# Computational notebook: a nanobody against a bacterial DNA-repair methyltransferase

One tryptophan stands out at this site, the only one in a patch crowded with lysines. It belongs to the target, a methylated-DNA–protein-cysteine S-methyltransferase from an Actinomycetota bacterium. Enzymes of this family repair alkylated DNA by moving the alkyl group onto one of their own cysteines.

Target sequence: MRPKPVELSADSFNTTNGTGWIIFSDRGLRALKLPKTGAKQPAGTRLKKTNISKMLEAYFKGKKTVFDAKIDWSQYSEFEKKTLAGCAQIKYGEKISYKELARKIKSDKAFRAVGNALNKNRLPGIIPCHRIVRSDGSPGGFASGETTKKRLLELEKI

Starting nanobody sequence: QVQLQESGGGTVQPGGSLKLSCSAAPEIRSRISAVGWFRQAPGQEREFVAGISSKFGFEYYADSVKGRFTISRDNAMNAVYLQMNSVKAEDTAVYYCAAAKGVYSWDDEKEYDYWGQGTQVTVSS

Backbone model:
């Protein structure tokens, strides 16, 4: 007996707020562990270099960065993929409302369902769900917490 | 003047396979990042089949073709392909490719800026 392990690789990137980790499979990017002091290599991963780590370092320094990398979509429902793919089209430094995103993807579901789908995002910053805000401009919820969302918005100066 | 061109249509037996191509004229390649395939059978409205975006490798399929059709993209961004496997009589249609800078609702024809002229696929025994 040896169950087939999920083959995950990880690479680190360094910022003034600590070390972050990008986790990926042969299907693409899978999860981002946001920078924090003392962060260690995620369990069950092999070290493997990726160019995305350099892009992440630049992004967290406040440099305008456009991520374009294959994502491992296998952990998402169809509605989650549709919502996150729509979210991915919002450009650096821009924001739209939850209502506007729901309208653009022609969701027949309540915008709460859109928000729940956005909260499934495992790649904060890369898939830019922080750019989806309430109609009054307030941040709204976020998978990695409201404080993290505010930091990402401030990083992009919006 | 042709800005998108489909190719690869033809006659195929039920259960068989066929590969369609969609290529964009050089002058529009920088203005598109999303390609969708639509089809129209005689007497029916045009319907969405599959779509692909260069953004994050996203692919989306109509329920009627999931597991049978695969959409893919040339790494050089020269062409998008629709691999049609396990074809059925219901797949008989004219297939169109369509392209846009980005697509939020894949089955909404109004989101697509460029359209090909279509290629006939006929599934018959």
């Amino acid at each position: 007996m040896r169950p087939k392990p999920v083959e995950l690789s990880a690479d680190s990137f360094n910022t003034t707020n600590g070390t972050g980790w990008i986790i990926f499979s042969d299907r693409g990017l899978r999860a981002l562990k946001l920078p924090k002091t003392g962060a260690k290599q995620p369990a069950g991963t092999r070290l493997k270099k990726t160019n995305i780590s350099k892009m992440l370092e630049a992004y967290f320094k406040g440099k305008k960065t456009v991520f374009d990398a294959k994502i491992d979509w296998s952990q998402y429902s169809e509605f989650e993929k549709k919502t996150l793919a729509g979210c991915a089209q919002i450009k650096y430094g821009e924001k739209i409302s939850y209502k506007e995103l729901a309208r653009k993807i022609k969701s027949d579901k309540a915008f709460r369902a859109v928000g729940n789908a956005l909260n499934k995002n495992r790649l904060p910053g890369i898939i830019p769900c922080h750019r989806i805000v309430r109609s009054d401009g307030s941040p709204g919820g976020f998978a990695s917490g409201e404080t993290t969302k505010k930091r990402l918005l401030e990083l992009e100066k919006i | 003047q042709v800005q998108l061109q489909e190719s690869g249509g033809g006659t195929v037996q039920p259960g068989g396979s066929l590969k369609l191509s969609c290529s964009a004229a050089p002058e529009i390649r920088s203005r598109i990042s999303a390609v969708g395939w639509f089809r129209q059978a005689p007497g029916q409205e045009r319907e969405f089949v599959a779509g692909i975006s260069s953004k994050f490798g996203f692919e989306y399929y109509a329920d009627s073709v999931k597991g049978r059709f695969t959409i893919s993209r040339d790494n050089a961004m020269n062409a998008v392909y629709l691999q049609m496997n396990s074809v059925k009589a219901e797949d008989t249609a004219v297939y169109y490719c369509a392209a846009a800078k980005g697509v939020y609702s894949w089955d909404d024809e109004k989101e697509y800026d460029y359209w090909g002229q279509g290629t006939q696929v006929t599934v018959s025994s």

Every structure and every verdict on binding here comes from prediction; nothing has been measured. Numbering is sequential along each chain.

The tryptophan is target Trp73. Near it lie greasy residues (Phe67, Ile71, Ala88, Ile126), and beyond them a polar, mostly basic stretch with Gln89, Lys91, Lys104 and Lys106, relieved by the acidic Glu94. In the starting model, binder Phe56 in CDR2 packs on the greasy group, and its backbone hydrogen-bonds to Ile71 and Trp73. Binder Phe58 packs on Trp73, Lys81 and Ala85. In CDR3, binder Tyr104 packs on Gly86, Gln89, Lys104 and Ile105, while binder Asp108 forms a salt bridge with Lys106.

## Phenylalanine 56 to tryptophan

Computationally, the binder carrying phenylalanine 56 to tryptophan binds far less favorably than the parent sequence. Phe56 packs on target Phe67, Ile71, Ala88 and Ile126; with tryptophan, the model finds no dependable placement for the binder. The larger ring system may be too bulky for this greasy spot. Phe56 stays.

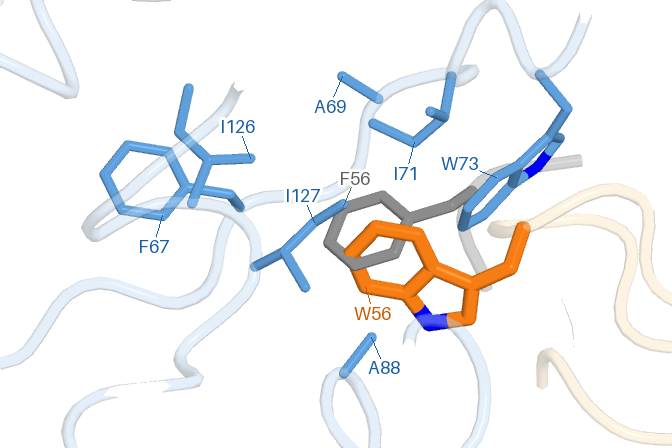
Phenylalanine 56 to tryptophan near target Phe67, Ile71, Trp73, Ala88 and Ile126, with the old side chain gray, the new one orange and the target's residues blue. The close-ups each come from a single predicted structure, whose polar contacts are dashed; the description keeps to bonds found in a majority of the models.

## Glycine 57 to arginine, valine 103 to isoleucine, glutamate 111 to tyrosine

Given glycine 57 to arginine, valine 103 to isoleucine and glutamate 111 to tyrosine, the candidate is expected to fall far short of the parent sequence in binding the target. In the parent, Gly57 only grazes target Trp73, Val103 gives a backbone hydrogen bond to Gln89, and Glu111 lies at the edge of Lys104. None of these contacts can be traced reliably in the candidate. Swapping Glu111 for a neutral residue gives up a favorable charge near Lys104, which may contribute, but the three edits cannot be separated. The parent is kept.

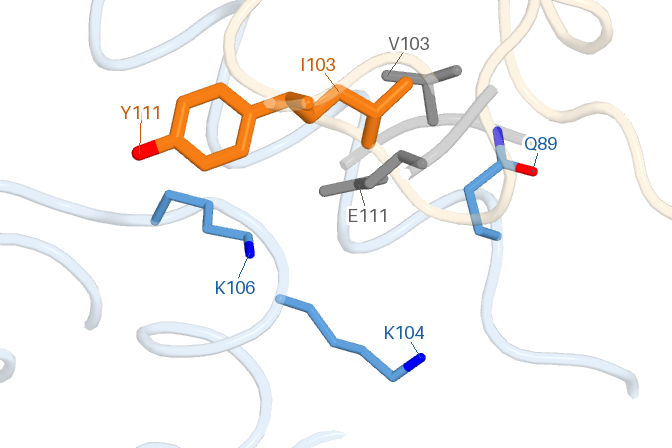
Valine 103 to isoleucine and glutamate 111 to tyrosine, shown with target Gln89, Lys104 and Lys106.

## Lysine 55 to isoleucine, phenylalanine 56 to glutamine, tyrosine 104 to glutamine

With lysine 55 to isoleucine, phenylalanine 56 to glutamine and tyrosine 104 to glutamine, the predicted hold of the binder on the target loosens greatly relative to the parent sequence. Lys55 packs on target Ala88, and the two aromatic residues supply much of the parent's packing. The modelled interface is no longer well defined. Replacing two aromatic side chains with polar glutamines probably costs nonpolar contact, though the share of each edit is unknown. None is carried forward.

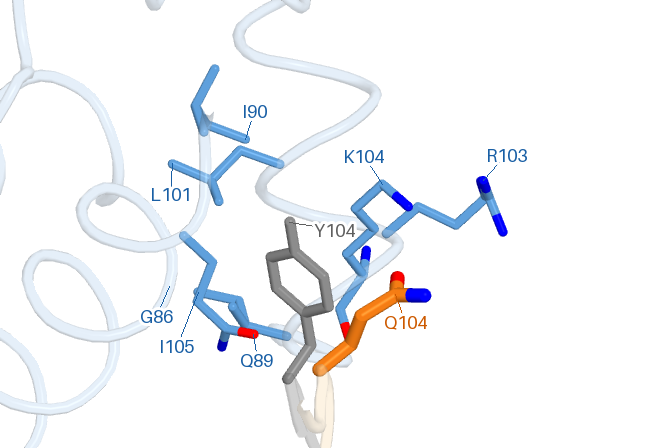
Tyrosine 104 to glutamine, laid onto the earlier design's pose, near target Gly86, Gln89, Lys104 and Ile105.

## Valine 103 to leucine, tyrosine 104 to threonine, serine 105 to tyrosine

Valine 103 to leucine, tyrosine 104 to threonine and serine 105 to tyrosine, all within the binding region of the binder, are predicted to disfavor binding strongly compared with the parent sequence. Tyr104 covers target Gly86, Gln89, Lys104 and Ile105, with Ser105 beside it on Lys106. The candidate has no trustworthy pose from which to read new contacts. Threonine is much smaller than tyrosine and lacks its ring, a likely loss, but the edits came together. All three are dropped.

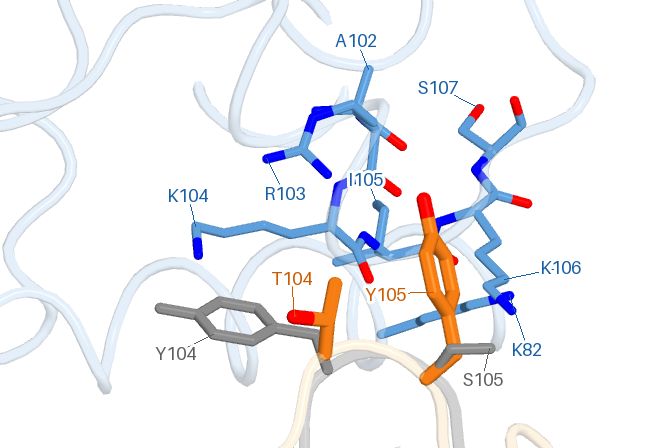
Tyrosine 104 to threonine and serine 105 to tyrosine, laid onto the earlier design's pose, near target Lys82, Lys104, Ile105 and Lys106.

## Glycine 102 to arginine, valine 103 to alanine, serine 105 to tyrosine

Computationally, the binder carrying glycine 102 to arginine, valine 103 to alanine and serine 105 to tyrosine binds more favorably than the parent sequence. Gly102 had only a marginal contact with target Gln89; Arg102 forms a salt bridge with Glu94 and packs on Lys91, despite the like charge there. Ala103 keeps the backbone hydrogen bond to Gln89, and Tyr105 packs on Lys82 as well as Lys106. Elsewhere, binder Ser33 gains a hydrogen bond to Gln89, while binder Lys66 loses its salt bridge with Glu78. The new charge pairing with Glu94 plausibly helps, but the gain belongs to the set. All three edits enter the parent sequence.

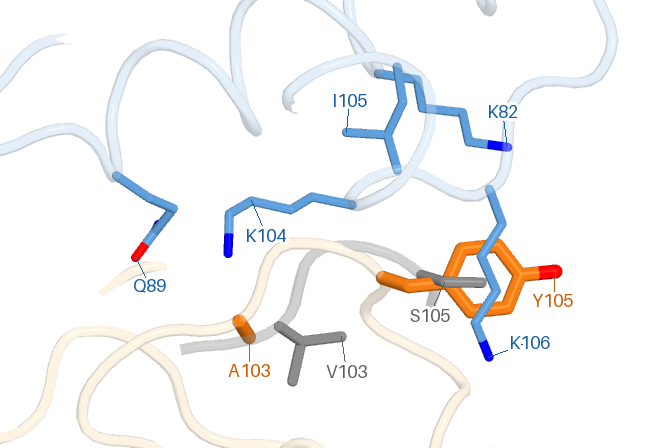
Valine 103 to alanine and serine 105 to tyrosine, with target Lys82, Gln89, Lys104, Ile105 and Lys106.

## Phenylalanine 56 to leucine

Given phenylalanine 56 to leucine, the candidate is expected to surpass the parent sequence in binding the target. Leu56 still packs on target Phe67 and Ile71 and keeps its backbone hydrogen bonds to Ile71 and Trp73, but gives up packing on Ala88 and Ile126. Nearby, the backbone of binder Lys55 now hydrogen-bonds to that of Ala69, and binder Arg73 forms a salt bridge with Asp68. Leucine is smaller yet still greasy, so it may sit more easily here; the direct contacts alone do not explain the gain. The edit stands by itself, and it is carried forward.

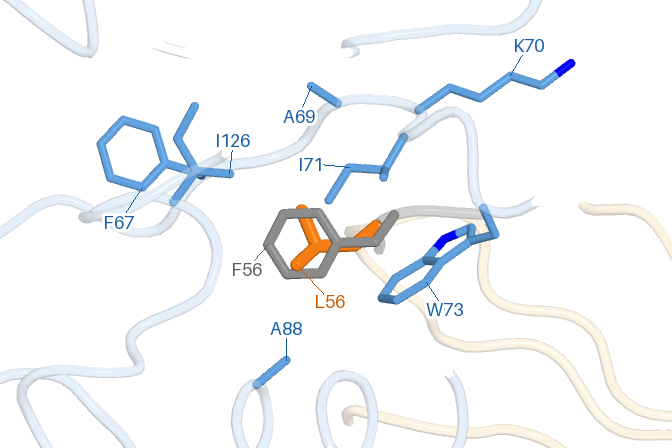
Phenylalanine 56 to leucine, with target Phe67, Ala69, Ile71, Trp73, Ala88 and Ile126.

## Serine 54 to leucine, glycine 57 to serine, arginine 102 to histidine

With serine 54 to leucine, glycine 57 to serine and arginine 102 to histidine, the predicted hold of the binder on the target loosens greatly relative to the parent sequence. Ser54 and Gly57 make only marginal contact, with target Asp68 and Trp73. Arg102 does more: its side chain hydrogen-bonds to the backbone of Gln89 and pairs with Glu94. No reliable arrangement emerges for the candidate. Histidine is shorter and often uncharged, so a weaker pairing with Glu94 is one possible cause among three edits. The parent is unchanged.

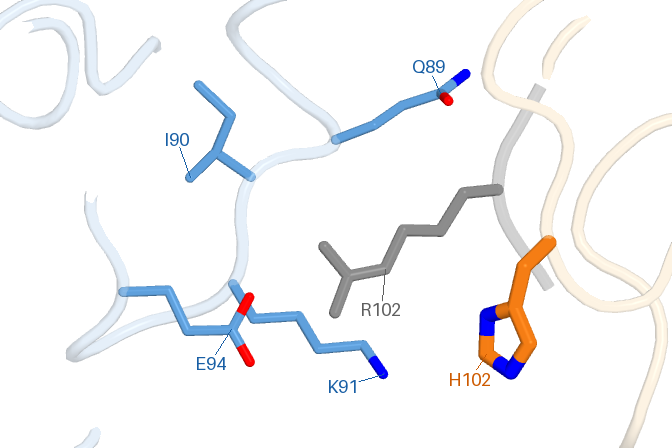
Arginine 102 to histidine, with target Gln89, Ile90, Lys91 and Glu94.

## Leucine 56 to threonine, arginine 102 to lysine, tyrosine 104 to lysine

Leucine 56 to threonine, arginine 102 to lysine and tyrosine 104 to lysine, all within the binding region of the binder, are predicted to disfavor binding strongly compared with the parent sequence. Tyr104 now also packs on target Ile90, and Leu56 holds the greasy patch. The candidate's contacts cannot be assigned with any assurance. A lysine at 104 would replace an aromatic ring with a positive charge near target Lys104, a probable liability, though it is not isolated here. No edit is retained.

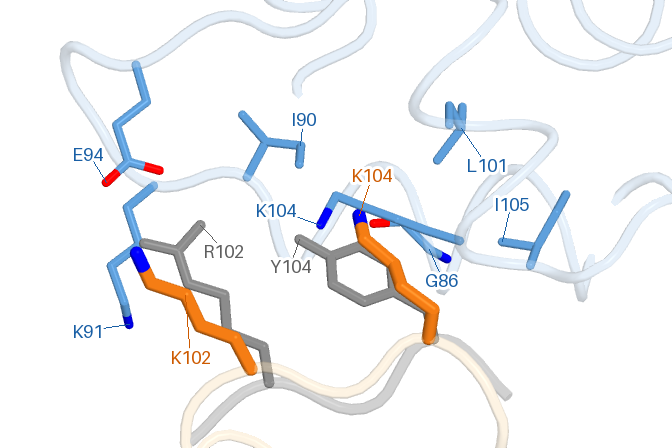
Tyrosine 104 to lysine and arginine 102 to lysine, laid onto the earlier design's pose, near target Ile90, Lys91, Glu94, Lys104 and Ile105.

## Serine 53 to leucine, lysine 55 to histidine, aspartate 107 to glutamate

Computationally, the binder carrying serine 53 to leucine, lysine 55 to histidine and aspartate 107 to glutamate binds more favorably than the parent sequence. Ser53 had no lasting contact; Leu53 packs on target Gln89. His55 keeps its packing on Asp68 but loses that on Val66 and the backbone hydrogen bond to Ala69. Residue 107 lacks a steady contact either way. Leucine's larger nonpolar surface may help, but the improvement is shared. All three edits join the parent sequence.

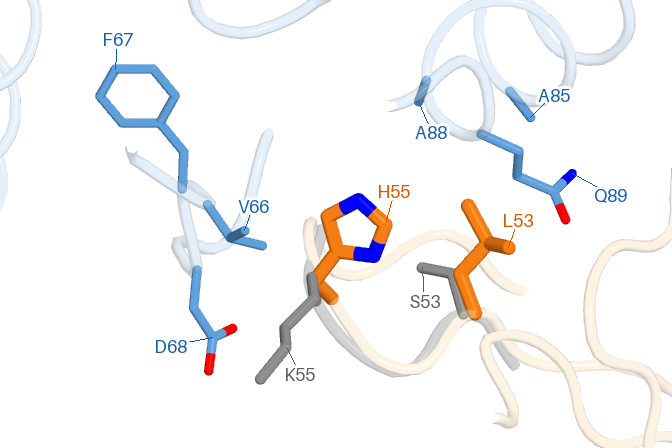
Lysine 55 to histidine and serine 53 to leucine, with target Val66, Asp68, Ala88 and Gln89.

## Serine 33 to glycine, phenylalanine 58 to isoleucine, tyrosine 104 to aspartate

Given serine 33 to glycine, phenylalanine 58 to isoleucine and tyrosine 104 to aspartate, the candidate is expected to fall far short of the parent sequence in binding the target. Ser33, in CDR1, hydrogen-bonds to target Gln89; Phe58 packs on Trp73, Lys81 and Ala85. The prediction offers no firm pose to replace these contacts. Two aromatic rings vanish at once, which probably strips away packing, though no single edit can be blamed. The parent carries on unaltered.

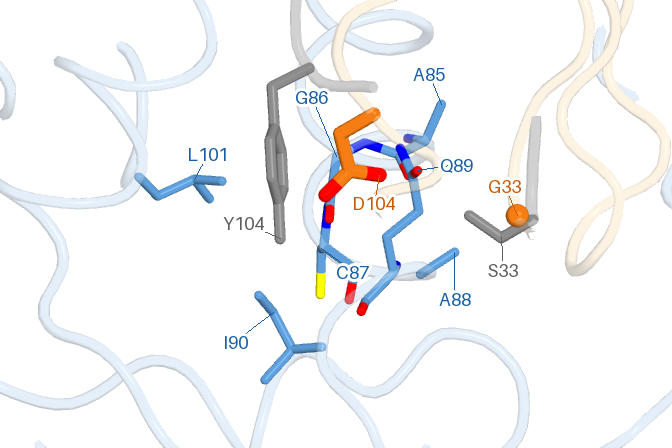
Tyrosine 104 to aspartate and serine 33 to glycine, laid onto the earlier design's pose, near target Gly86, Gln89 and Ile90.

## Tyrosine 105 to serine

With tyrosine 105 to serine, the predicted hold of the binder on the target is essentially unchanged relative to the parent sequence. Both side chains pack on target Lys106. The tyrosine's extra size seems to add little here, since the small serine keeps the same contact. The parent retains Tyr105.

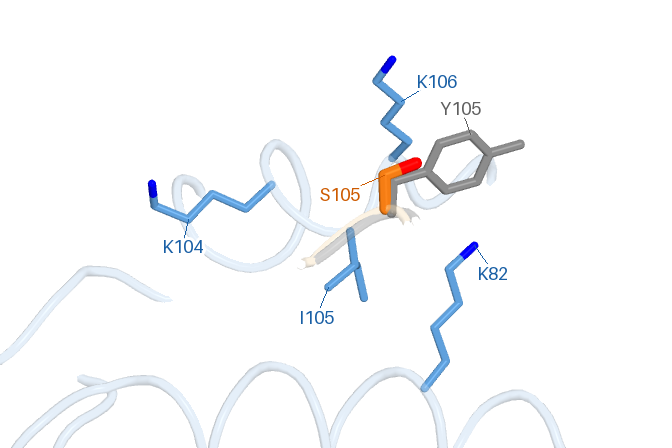
Tyrosine 105 to serine, with target Lys82, Lys104, Ile105 and Lys106.

## Leucine 53 to phenylalanine, tyrosine 60 to tryptophan, tyrosine 104 to methionine

Leucine 53 to phenylalanine, tyrosine 60 to tryptophan and tyrosine 104 to methionine, all within the binding region of the binder, are predicted to disfavor binding strongly compared with the parent sequence. Leu53 packs on target Gln89, Tyr60 has no steady contact, and Tyr104 spans Gly86 to Ile105. The model cannot place the candidate convincingly. Methionine is nonpolar but lacks tyrosine's ring and hydroxyl, which may matter, yet the edits are confounded. None is adopted.

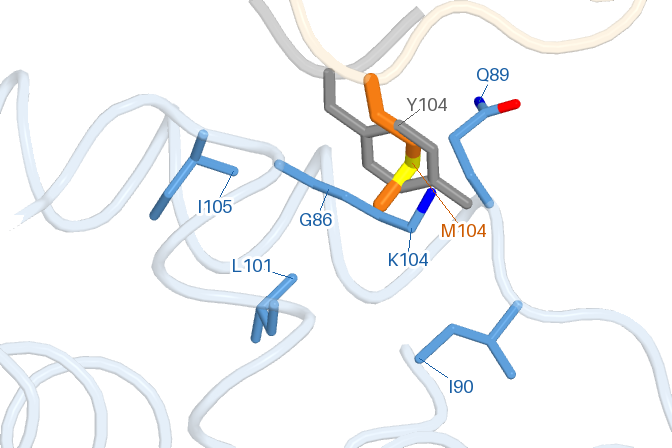
Tyrosine 104 to methionine, with target Gly86, Gln89, Ile90, Lys104 and Ile105.

## Leucine 53 to arginine, leucine 56 to threonine, tyrosine 105 to arginine

Computationally, the binder carrying leucine 53 to arginine, leucine 56 to threonine and tyrosine 105 to arginine binds far less favorably than the parent sequence. Leu56 packs on target Phe67 and Ile71, and Tyr105 lies against Lys106. With the edits, the interface dissolves into uncertainty. Arginine at 105 would put like charge beside Lys106, a plausible penalty, but its share is unknown. The parent stays in place.

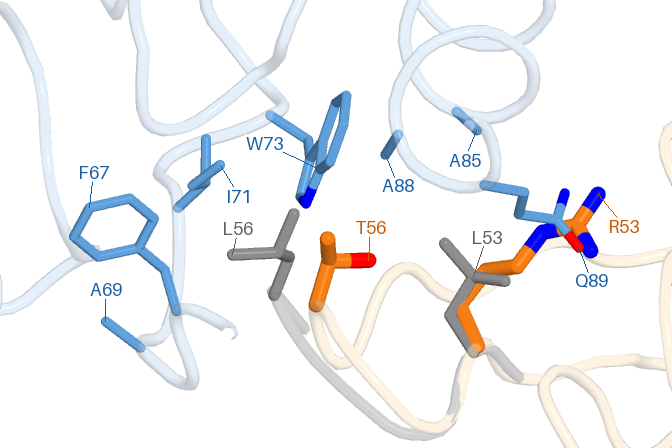
Leucine 56 to threonine and leucine 53 to arginine, laid onto the earlier design's pose, near target Phe67, Ile71, Trp73 and Gln89.

## Leucine 56 to valine, arginine 102 to aspartate, tyrosine 105 to leucine

Given leucine 56 to valine, arginine 102 to aspartate and tyrosine 105 to leucine, the candidate is expected to fall far short of the parent sequence in binding the target. Here the new contacts can be read. Val56 packs on target Ile71, Trp73 and Ala88 but not Phe67; Leu105 packs on Lys104, Ile105 and Lys106; and binder Trp106 gains packing on Lys82 and Ala85. Asp102 pairs with Lys91 in place of the link to Glu94. Putting a negative charge near Glu94 may hurt, but the contact list, which shows several gains, does not account for so large a drop. All three edits are set aside.

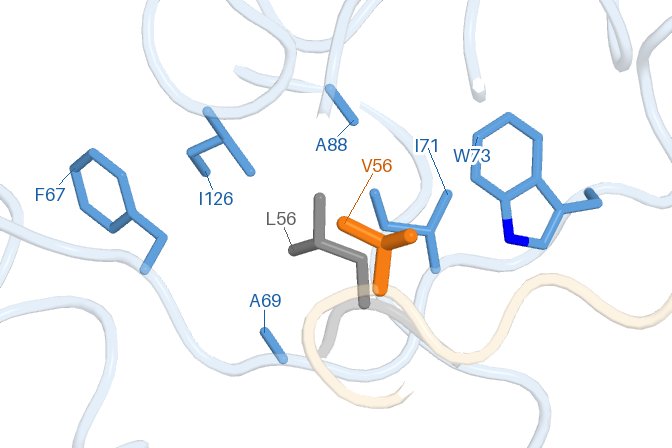
Leucine 56 to valine, with target Phe67, Ile71, Trp73, Ala88 and Ile126.

## Arginine 102 to valine

With arginine 102 to valine, the predicted hold of the binder on the target loosens relative to the parent sequence. Val102 packs on target Gln89 but loses the salt bridge with Glu94, the side-chain hydrogen bond to the backbone of Gln89 and the packing on Lys91. Neighboring Tyr104 also lets go of Gln89 and Ile90, gaining Leu101. An uncharged side chain cannot pair with Glu94, a likely reason for the loss. Arg102 remains, and this time the effect belongs to the one edit.

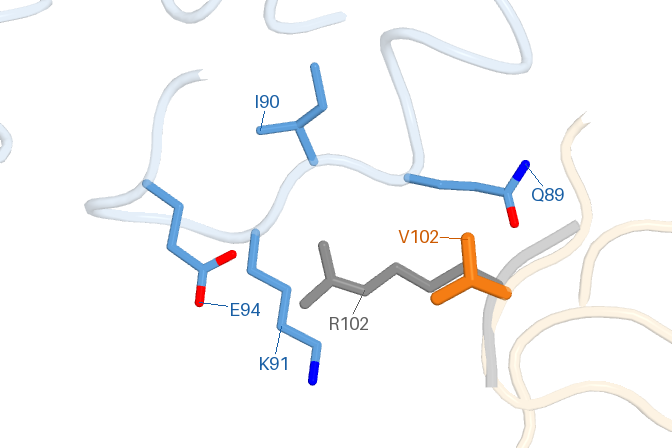
Arginine 102 to valine, with target Gln89, Ile90, Lys91 and Glu94.

## Leucine 53 to valine, tyrosine 104 to aspartate, tyrosine 105 to methionine

Leucine 53 to valine, tyrosine 104 to aspartate and tyrosine 105 to methionine, all within the binding region of the binder, are predicted to disfavor binding strongly compared with the parent sequence. The parent's Leu53 and Tyr104 both pack on target Gln89. No settled pose remains to show what replaces them. Aspartate could in principle attract nearby Lys104, but it is small and has no ring; that lost packing may outweigh the charge. The edits are not separable, and the parent is kept.

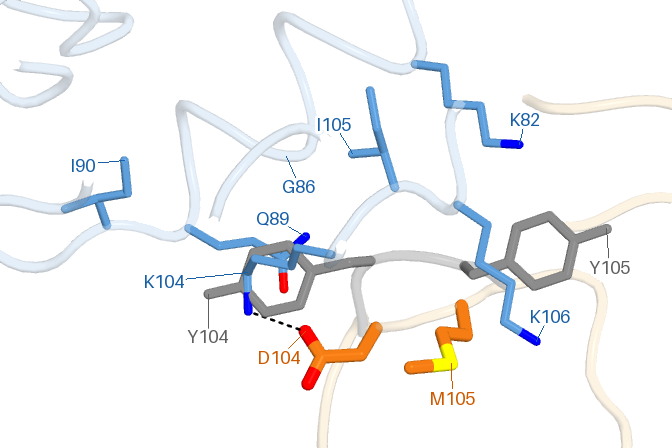
Tyrosine 104 to aspartate and tyrosine 105 to methionine, with target Gly86, Gln89, Ile90, Lys104 and Lys106.

## Histidine 55 to arginine, tyrosine 105 to serine, glutamate 107 to aspartate

Computationally, the binder carrying histidine 55 to arginine, tyrosine 105 to serine and glutamate 107 to aspartate binds comparably to the parent sequence. Arg55 gains a salt bridge with target Asp68, packing on Val66 and a backbone hydrogen bond to Ala69. Ser105 still packs on Lys106, and residue 107 remains without steady contact. Leu53, however, loses its packing on Gln89, which may offset the new charge pairing. The parent is left as it was.

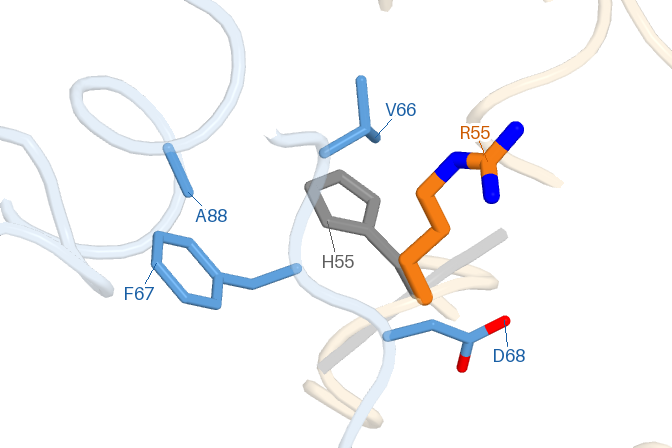
Histidine 55 to arginine, with target Val66, Phe67, Asp68 and Ala88.

## Tyrosine 104 to arginine

Given tyrosine 104 to arginine, the candidate is expected to fall far short of the parent sequence in binding the target. Tyr104 packs on target Gly86, Gln89, Ile90, Lys104 and Ile105; with arginine, no dependable interface is recovered. Losing the ring while adding positive charge near Lys104 is a likely cause. As a lone edit, it ties the large predicted loss to this position. Tyr104 stays.

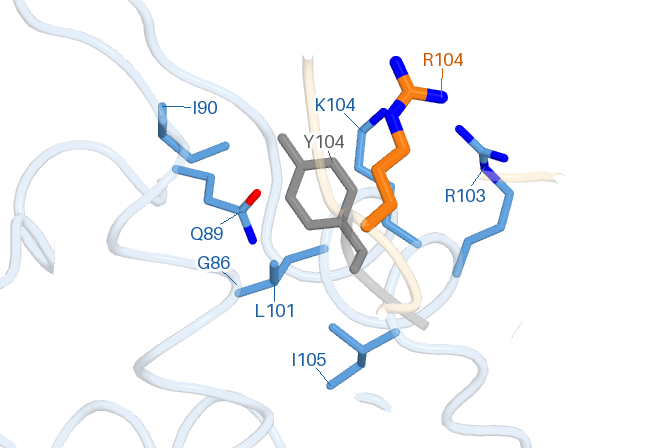
Tyrosine 104 to arginine, laid onto the earlier design's pose, near target Gly86, Gln89, Ile90, Lys104 and Ile105.

## The best design

The overall best is the parent sequence that emerged from the serine 53, lysine 55 and aspartate 107 edits. It carries Leu53, His55, Leu56, Arg102, Ala103, Tyr105 and Glu107, and is predicted to bind far better than the starting nanobody.

Final nanobody sequence: QVQLQESGGGTVQPGGSLKLSCSAAPEIRSRISAVGWFRQAPGQEREFVAGILSHLGFEYYADSVKGRFTISRDNAMNAVYLQMNSVKAEDTAVYYCAAAKRAYYWEDEKEYDYWGQGTQVTVSS

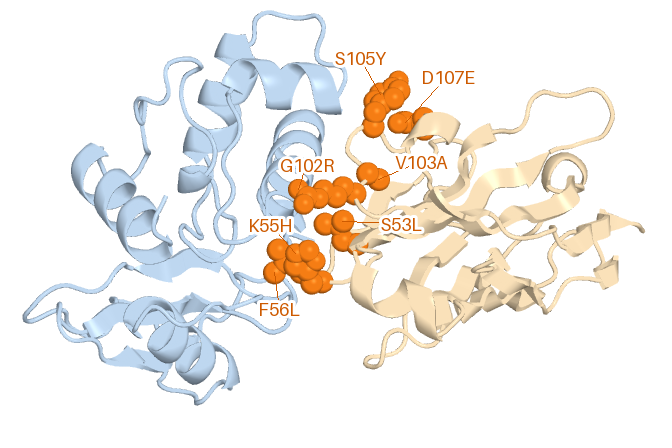
The whole final complex, with the target pale blue, the binder pale orange and the side chains that differ from the start shown as orange spheres.

## What this target wants from a binder

The predictions favor tyrosine at binder position 104, against target Gly86, Gln89, Ile90, Lys104 and Ile105. Every replacement tried there fares far worse, whether polar, charged or greasy, though only arginine was tested alone.

At position 56, they favor a mid-sized greasy side chain beside Phe67 and Ile71. Leucine beats phenylalanine, and tryptophan alone is strongly disfavored; glutamine, threonine and valine appear only in losing combinations.

At position 102, they favor arginine, which can pair with Glu94. Valine alone weakens the predicted hold, while histidine, lysine and aspartate fail in mixed company. At 103, alanine sits in a winning set and preserves the backbone hydrogen bond to Gln89; isoleucine and leucine occur only in losing sets.

Other positions carry softer lessons. Leucine at 53 and histidine at 55 arrived together in an improvement, so neither can claim it; arginine at 55 also appears tolerable. Position 105 accepts serine as readily as tyrosine. Keeping Phe58 on Trp73 and Asp108 paired with Lys106 looks sensible from the contacts, but Phe58 was changed only alongside other edits and Asp108 never was.

What the predictions most clearly advise against is giving up the tyrosine at 104, overfilling position 56, or removing the positive charge at 102.